# Shaping a nanobody against reactive intermediate/imine deaminase

The target is reactive intermediate/imine deaminase, or possibly one domain of it.

Target sequence: MVNVYEHPNISRAMKEPITLDGMKVFGPYTPGVKAGNQFWLSGQISIDQGDDIVSQTKGALAKIDALLDAGGFRKEDICFAQVLLDTIDDYAAMNTVYGAWVEDMEVRPARAAFEAGALPKGALVEIVVQGVQS

Starting nanobody sequence: QVQLQESGGGLVQAGGSLRLSCAASGSTSSIFIVGWYRQAPGKLRELVAAIARDGKTTYADSVKGRFTISRDNAKNTVYLQMNSLKAEDTAVYYCNALGTRSGRLVDYWGQGTQVTVSS

Modelled complex:
């Protein structure tokens, strides 16, 4: 049995919110959470930037950039991204925008991309990221 | 900095054709997608067509088969050939370039060019 003295300080990483000034939260979630050097961002959508997949992907990625900045992280810290699409037919156009966003990264995030049954607010794309400061 | 200059708009009768041009200047090597958007009074801006650096194209359903986007890399110019024009194509047409700067996506917009299709 491991005694407490051999593990004298099993400290819990405290969760801290990641928010943006002026950002309103309209549901029961935090826009981002960090714990130690790890982070999780809520899925980002951007229906106010246009009704097309290119505009909405650009807007979602810009919100991710802003939240990472607010949390003290960089997009290079992202380990995993999920891209939820209203229709898989938008995959290629989404991927062109996403590809530009990750082009300069030495190690790009692991990724899942798939068609969802529906997205909030009728969005065409939602992007969820998580990672760790290296 | 990237600057975009649209040209080629004007008044045309239904069934007619126009070619829009978008000339890019400045730091154009960072551009990945150039697109045309349009906005009619009281409507949201909508994507018409886009062309990626690798040549892949995207069209709105409402313009497929009538509009063609193309690129002349030597001139840093993207064209929108608009054929079989309809009254509902009447709008201000904006060129948009999506690029990167310091790892961030950056949008550049032209000032817009009016296309008016009379019936």
């Amino acid at each position: 049995m491991v005694n407490v003295y051999e593990h004298p300080n099993i400290s819990r990483a405290m969760k801290e919110p990641i928010t943006l000034d002026g950002m309103k939260v309209f549901g029961p979630y935090t826009p981002g959470v960090k714990a130690g050097n790890q982070f999780w961002l809520s899925g980002q959508i951007s229906i106010d930037q246009g009704d097309d997949i290119v505009s909405q992907t650009k807007g979602a990625l810009a919100k991710i950039d802003a939240l990472l900045d607010a949390g003290g992280f960089r997009k290079e810290d992202i380990c995993f991204a999920q891209v939820l699409l209203d229709t898989i037919d938008d995959y290629a156009a989404m991927n062109t925008v996403y590809g530009a966003w990750v082009e300069d990264m030495e190690v790009r995030p692991a990724r899942a991309a798939f068609e969802a049954g529906a997205l909030p607010k009728g969005a065409l794309v939602e992007i969820v990221v998580q990672g760790v400061q290296s | 900095q990237v600057q975009l200059q649209e040209s080629g708009g004007g008044l045309v009768q239904a069934g007619g054709s126009l070619r829009l041009s978008c000339a890019a200047s400045g730091s154009t090597s960072s551009i990945f997608i150039v697109g045309w958007y349009r906005q009619a009074p009281g409507k949201l801006r909508e994507l018409v067509a886009a062309i990626a650096r690798d040549g892949k194209t995207t069209y709105a359903d409402s313009v497929k088969g009538r509009f063609t986007i193309s690129r002349d890399n030597a001139k840093n110019t993207v064209y929108l050939q608009m054929n079989s024009l309809k009254a509902e194509d009447t709008a201000v047409y904006y060129c948009n370039a999506l690029g990167t700067r310091s790892g961030r996506l950056v949008d550049y917009w032209g000032q817009g060019t009016q296309v008016t299709v009379s019936s």

The site is mostly helical. One stretch of the target presents V54, S55, K58, L61, D65 and D69, with K75 farther along, and another presents A93, T96, V97, A100, W101 and E103. Loops add the acidic D51, D52 and D104. Numbering is sequential along each chain and follows no antibody scheme.

All structures and binding changes here come from computational prediction, and none is measured. Each variant is made from the best design so far, called the baseline, and compared with it.

## 1. T100I

Binder T100, in CDR3, only grazes target A100. Is it true that the T100I variant is predicted to bind less tightly than the starting design?

No, predicted binding is roughly equal. Isoleucine rests against target W101, but that contact appears to add little, and the starting design remains the baseline.

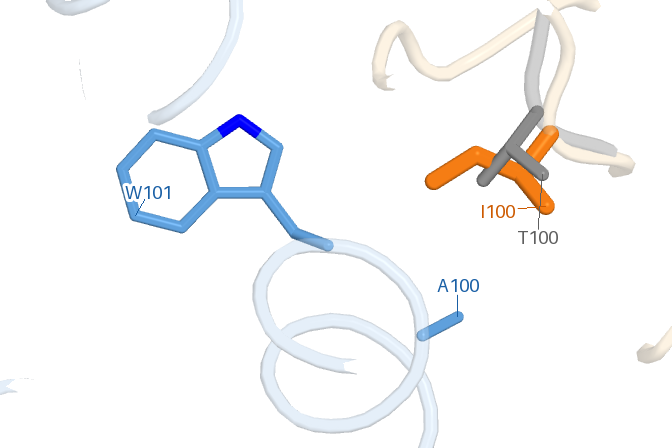
T100I is shown near target A100 and W101, with the old side chain in gray, the new one in orange and target residues in blue. These views use one predicted model apiece and draw its polar contacts as dashes; some don't hold up in repeat predictions, and the text doesn't count them.

## 2. L98I

Binder L98, in CDR3, lies against target K58 and V97. Does L98I weaken or strengthen the nanobody's grip?

It strengthens the predicted grip, and L98I joins the baseline. I98 keeps target K58 but leaves V97. Elsewhere, binder A52 meets target T96, and binder L105 loses target L61. Branching nearer the backbone may seat the loop more favorably, though the contacts alone do not explain the gain.

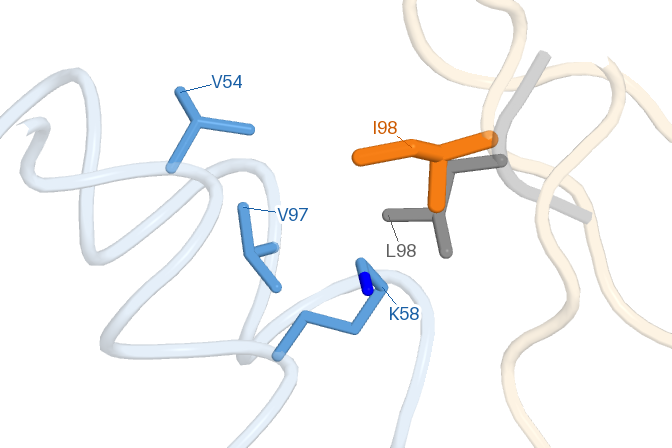
L98I is shown with target V54, K58 and V97.

## 3. L105M

Binder L105, in CDR3, nestles against target K58, A100 and W101. Does L105M compromise binding?

Yes, predicted binding is severely compromised, so leucine stays. Methionine touches target K58, L61, V97 and W101 but leaves A100, and binder F32 loses target E103. A flexible, unbranched chain may fit this largely hydrophobic patch less snugly.

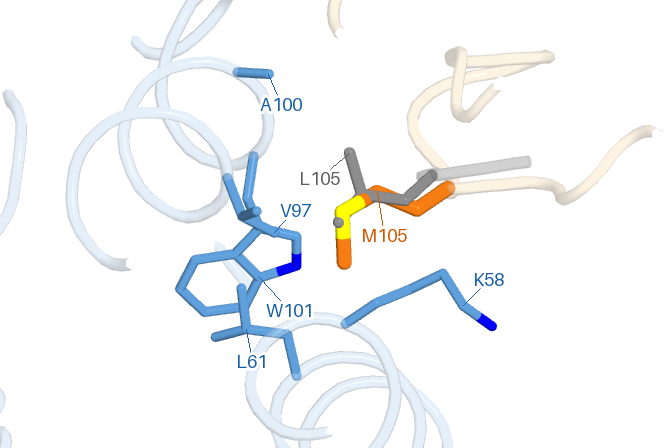
L105M is shown with target K58, L61, V97, A100 and W101.

## 4. I33V

Binder I33, in CDR1, sits against target T96 and V97. Does trimming it by one carbon, I33V, affect binding?

It seems to: modelled binding weakens sharply, and the mutation is dropped. Valine keeps target T96 but loses V97, and is probably too short to fill the space. New contacts from binder T58 to target A93 and binder L105 to target L61 do not compensate.

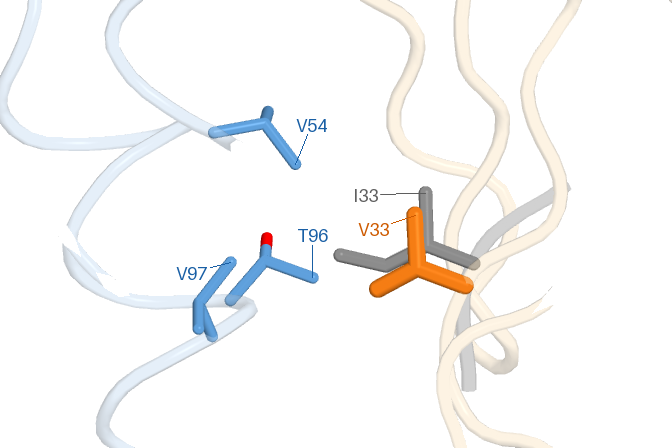
I33V is shown with target V54, T96 and V97.

## 5. L105A

L105A cuts the binder side chain touching target K58, A100 and W101 down to a methyl group. Is it true that this variant is predicted to bind less tightly?

Yes, far less tightly in the prediction, so L105 is kept. The model cannot place the variant reliably, which suggests that leucine's nonpolar bulk helps anchor CDR3.

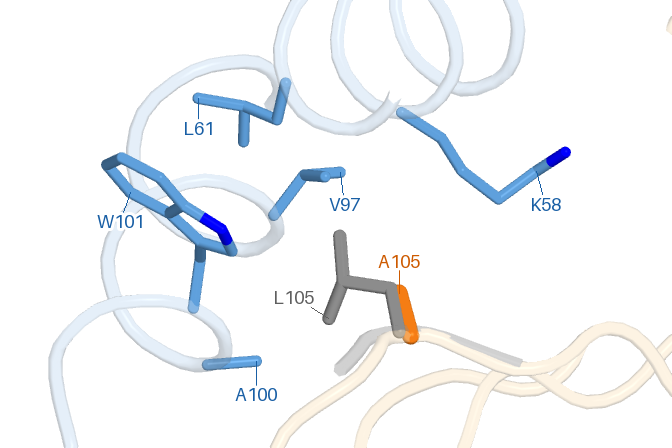
L105A is laid onto the baseline's pose, with target K58, L61, V97, A100 and W101.

## 6. T100L

In the current baseline, binder T100 rests on target A100. Does T100L loosen or tighten the grip?

It tightens the predicted grip, and T100L is carried forward alongside L98I. Leucine now lies against D104 in a target loop. It cannot pair with that residue's charge, so the benefit probably comes from reach and shape.

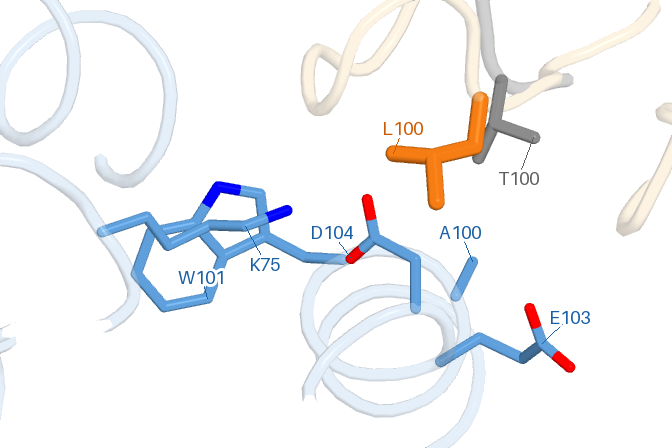
T100L is shown with target K75, A100, W101, E103 and D104.

## 7. L100I

Binder L100 touches target D104. Does switching to its isomer, L100I, compromise binding?

Yes, computed binding is weaker, and L100 stays. Isoleucine again settles on target W101 instead of D104, while binder L105 regains target L61. Together with T100I, this suggests that hydrophobicity is not enough here and that the position of the branch matters.

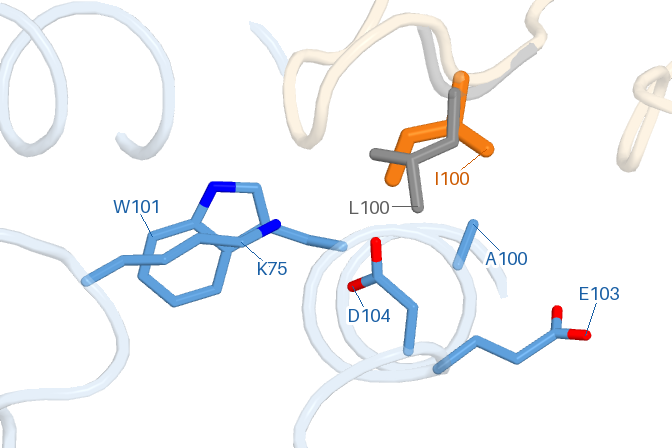
L100I is shown with target K75, A100, W101, E103 and D104.

## 8. L105I

L105I moves the branch of the binder leucine that meets target K58, A100 and W101. Does this affect binding?

It appears to: predicted binding falls steeply, and the baseline stands. Isoleucine trades target A100 for L61. Binder L100 loses target D104, although binder R53 gains a salt bridge to target E103. Even at equal size, a different shape seems to disturb how the loop sits.

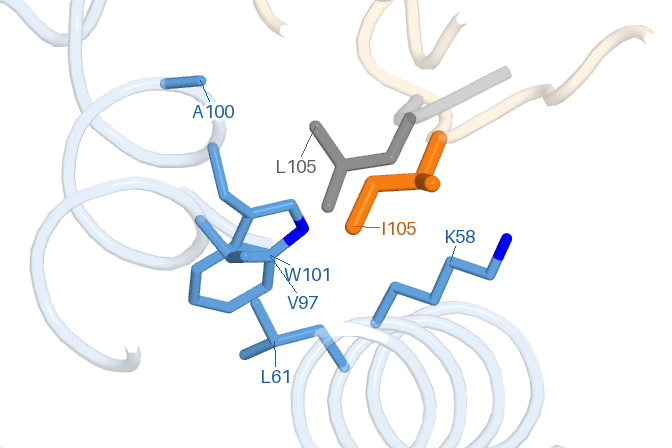
L105I is shown with target K58, L61, V97, A100 and W101.

## 9. L105W

L105W puts a large aromatic side chain where the binder's leucine contacts target K58, A100 and W101. Is it true that predicted binding becomes weaker?

Yes, it is predicted to be much weaker, and leucine is retained. Tryptophan keeps those contacts and adds target L61, A62 and V97. However, binder L100 leaves target D104, binder G103 loses its backbone hydrogen bond to target K75, and binder R104 stops packing against target D65. The ring probably pushes its CDR3 neighbors out of place.

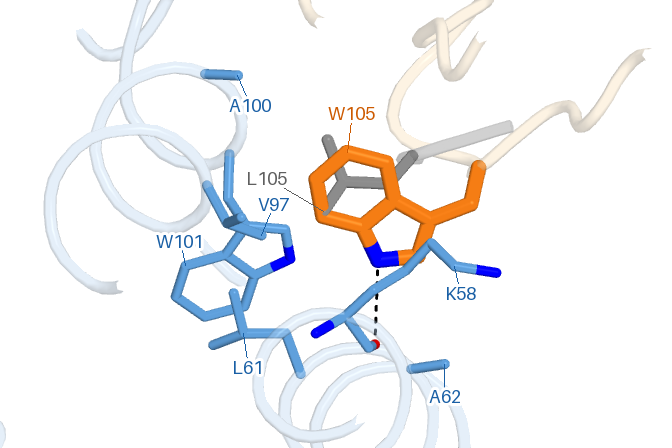
L105W is shown with target K58, L61, A62, V97, A100 and W101.

## 10. R104L

Binder R104, in CDR3, lies along target D65 and forms salt bridges with D65 and D69. Does R104L weaken or strengthen the hold?

It greatly weakens the predicted hold and is discarded. No dependable binding arrangement emerges, most likely because leucine has no positive charge to offer the target's aspartates.

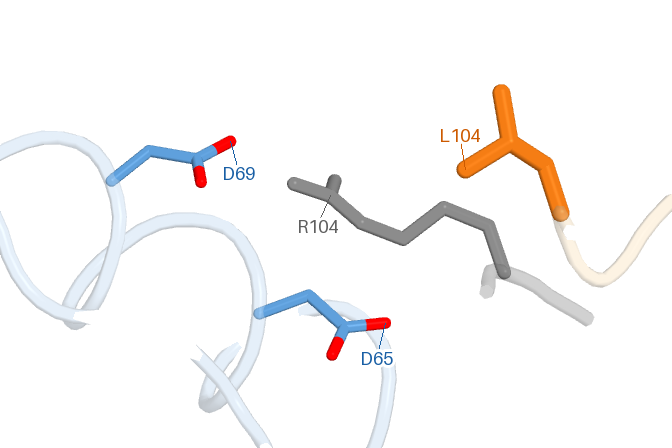
R104L is laid onto the baseline's pose, with target D65 and D69.

## 11. I98Y

Binder I98 leans on target K58. Does enlarging it with I98Y compromise binding?

Yes, modelled binding declines, so I98 stays. Tyrosine spans target K58, V97 and A100, while binder R53 forms a salt bridge with target E103 and binder N96 hydrogen-bonds to target K58. Yet binder A52, L100 and G103 lose their contacts with target T96, D104 and K75, respectively. The extra bulk may shift the interface more than the new contacts can repay.

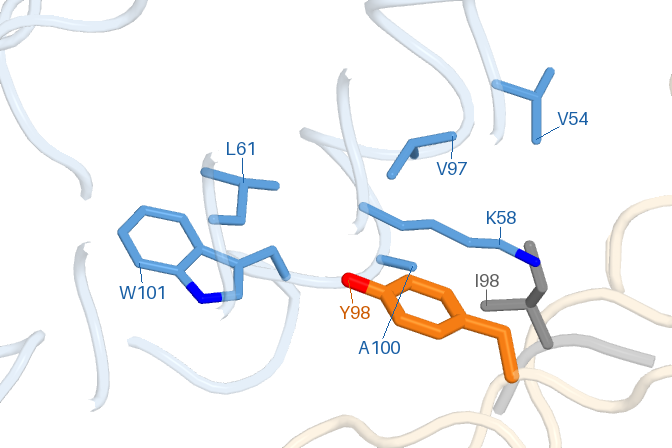
I98Y is shown with target V54, K58, L61, V97, A100 and W101.

## 12. D107K

Binder D107, in CDR3, presses against target K58 and forms a salt bridge with it. Does reversing the charge with D107K affect binding?

It seems to: predicted binding drops drastically, and D107 is kept. The model finds no reliable placement, plausibly because an attractive pair has become a pair of lysines that repel each other.

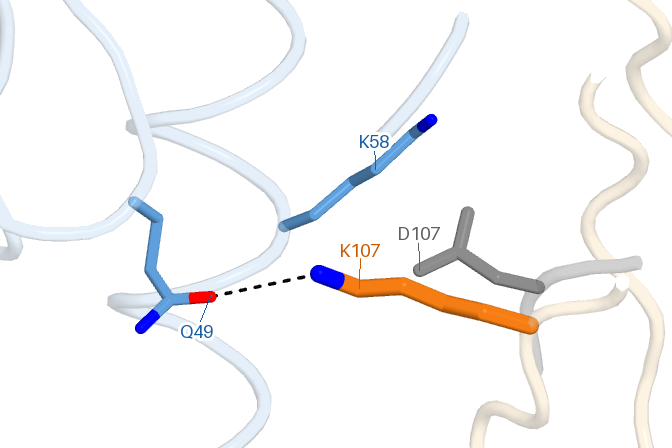
D107K is shown with target Q49 and K58.

## 13. G103A

Binder G103, in CDR3, hydrogen-bonds through its backbone to target K75. Is it true that G103A is expected to bind less tightly?

No, expected binding is about equal, and the baseline keeps glycine. Alanine makes the same hydrogen bond. Because the backbone supplies it, an added methyl group apparently neither helps nor hinders.

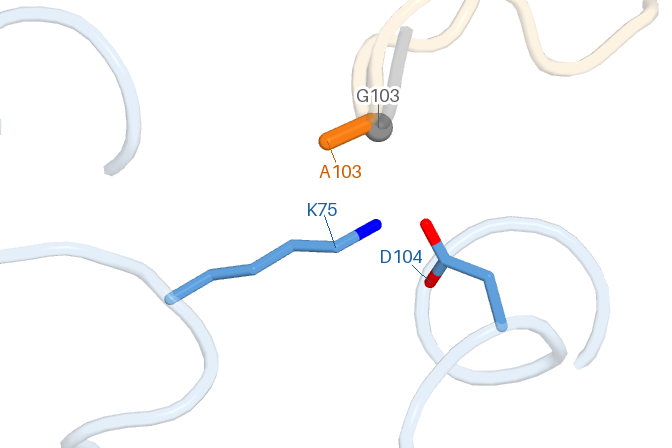
G103A is shown with target K75 and D104.

## 14. I33L

I33L reshapes the binder side chain that touches target T96 and V97. Does it weaken or strengthen the grip?

Neither: the predicted grip is essentially unchanged, and I33 remains. Leucine keeps target T96 and exchanges V97 for V54. Valine also loses target V97 but reaches nothing in its place, so sufficient nonpolar bulk may matter more than that particular contact.

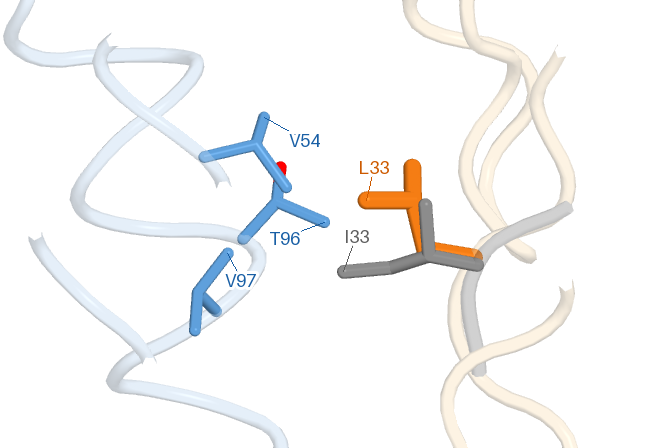
I33L is shown with target V54, T96 and V97.

## 15. R104E

R104E puts an acid in place of the binder arginine paired with target D65 and D69. Does it compromise binding?

Yes, computed binding suffers badly, and arginine stays. The variant cannot be positioned with confidence. Glutamate probably repels the aspartates, although R104L suggests that losing arginine is damaging enough by itself.

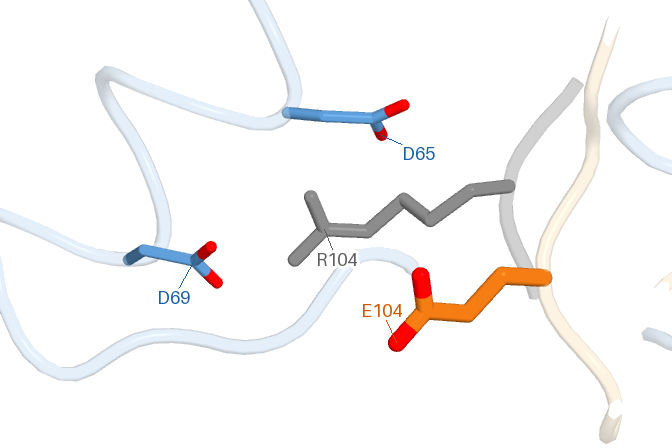
R104E is laid onto the baseline's pose, with target D65 and D69.

## 16. L105E

L105E introduces a negative charge where the binder's leucine meets target K58, A100 and W101. Does it affect binding?

It appears to: predicted binding is far weaker, and the baseline is unchanged. No trustworthy model of the complex results. Burying a carboxylate among nonpolar groups probably costs more than pairing with target K58 could return.

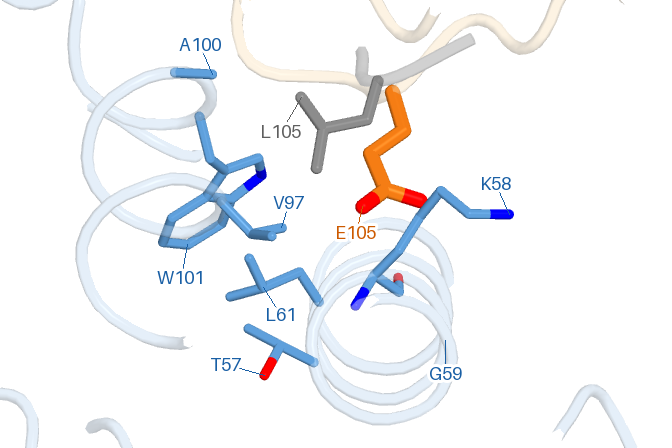
L105E is laid onto the baseline's pose, with target T57, K58, G59, L61, V97, A100 and W101.

## 17. T58I

Binder T58, in CDR2, rests against target A93. Is it true that the T58I variant is predicted to bind less tightly?

No, it is predicted to bind more tightly and becomes the baseline. Isoleucine still touches target A93, while binder A52 loses target T96. No new contact explains the gain, but a fully nonpolar side chain may suit alanine's methyl group better than threonine does.

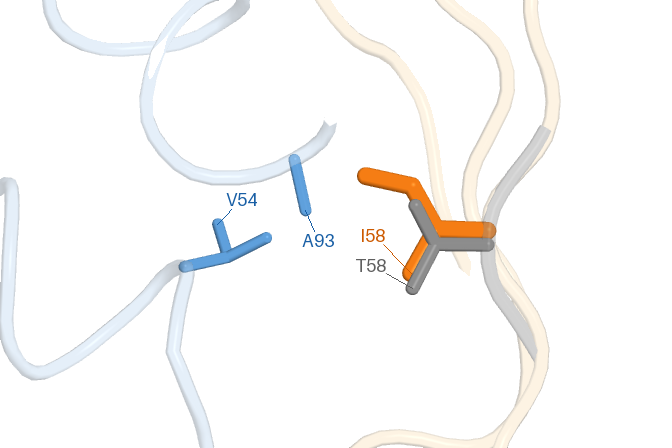
T58I is shown with target V54 and A93.

## The resulting design

The best design overall carries T58I, L98I and T100L. It is predicted to bind far better than the starting nanobody, and its interface is modelled with confidence.

Final nanobody sequence: QVQLQESGGGLVQAGGSLRLSCAASGSTSSIFIVGWYRQAPGKLRELVAAIARDGKTIYADSVKGRFTISRDNAKNTVYLQMNSLKAEDTAVYYCNAIGLRSGRLVDYWGQGTQVTVSS

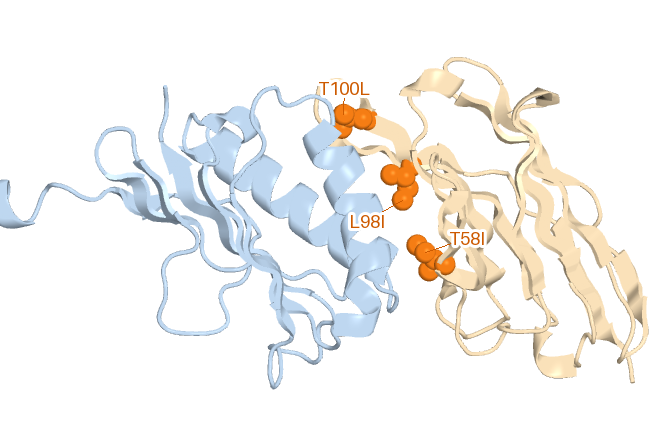
The final complex is shown with the target in pale blue, the binder in pale orange and the side chains changed by T58I, L98I and T100L as orange spheres.

## What this target wants from a binder

The predictions favor a CDR3 that combines matched charges with a closely fitted hydrophobic anchor. Binder R104 faces target D65 and D69, and binder D107 pairs with target K58. Between them, binder L105 sits against target K58, A100 and W101, where every replacement tried fares far worse.

Nearby, the predictions prefer isoleucine at binder position 98, against target K58, and leucine at 100, reaching target D104. Binder position 103 accepts glycine or alanine for its backbone bond to target K75.

Outside CDR3, they favor isoleucine or leucine at binder position 33, beside target T96, and isoleucine at 58, on target A93. Binder F32 touches target A100 and E103, while framework Y37 and L47 cover target D52, V54 and S55, but alternatives there are untested.

The predictions argue against removing R104's charge, reversing the charge at 104 or 107, shortening residue 33, or placing large aromatics at 98 or 105 of the binder. A side chain that touches more of the target can still lower predicted binding, particularly when its neighbors lose their own contacts.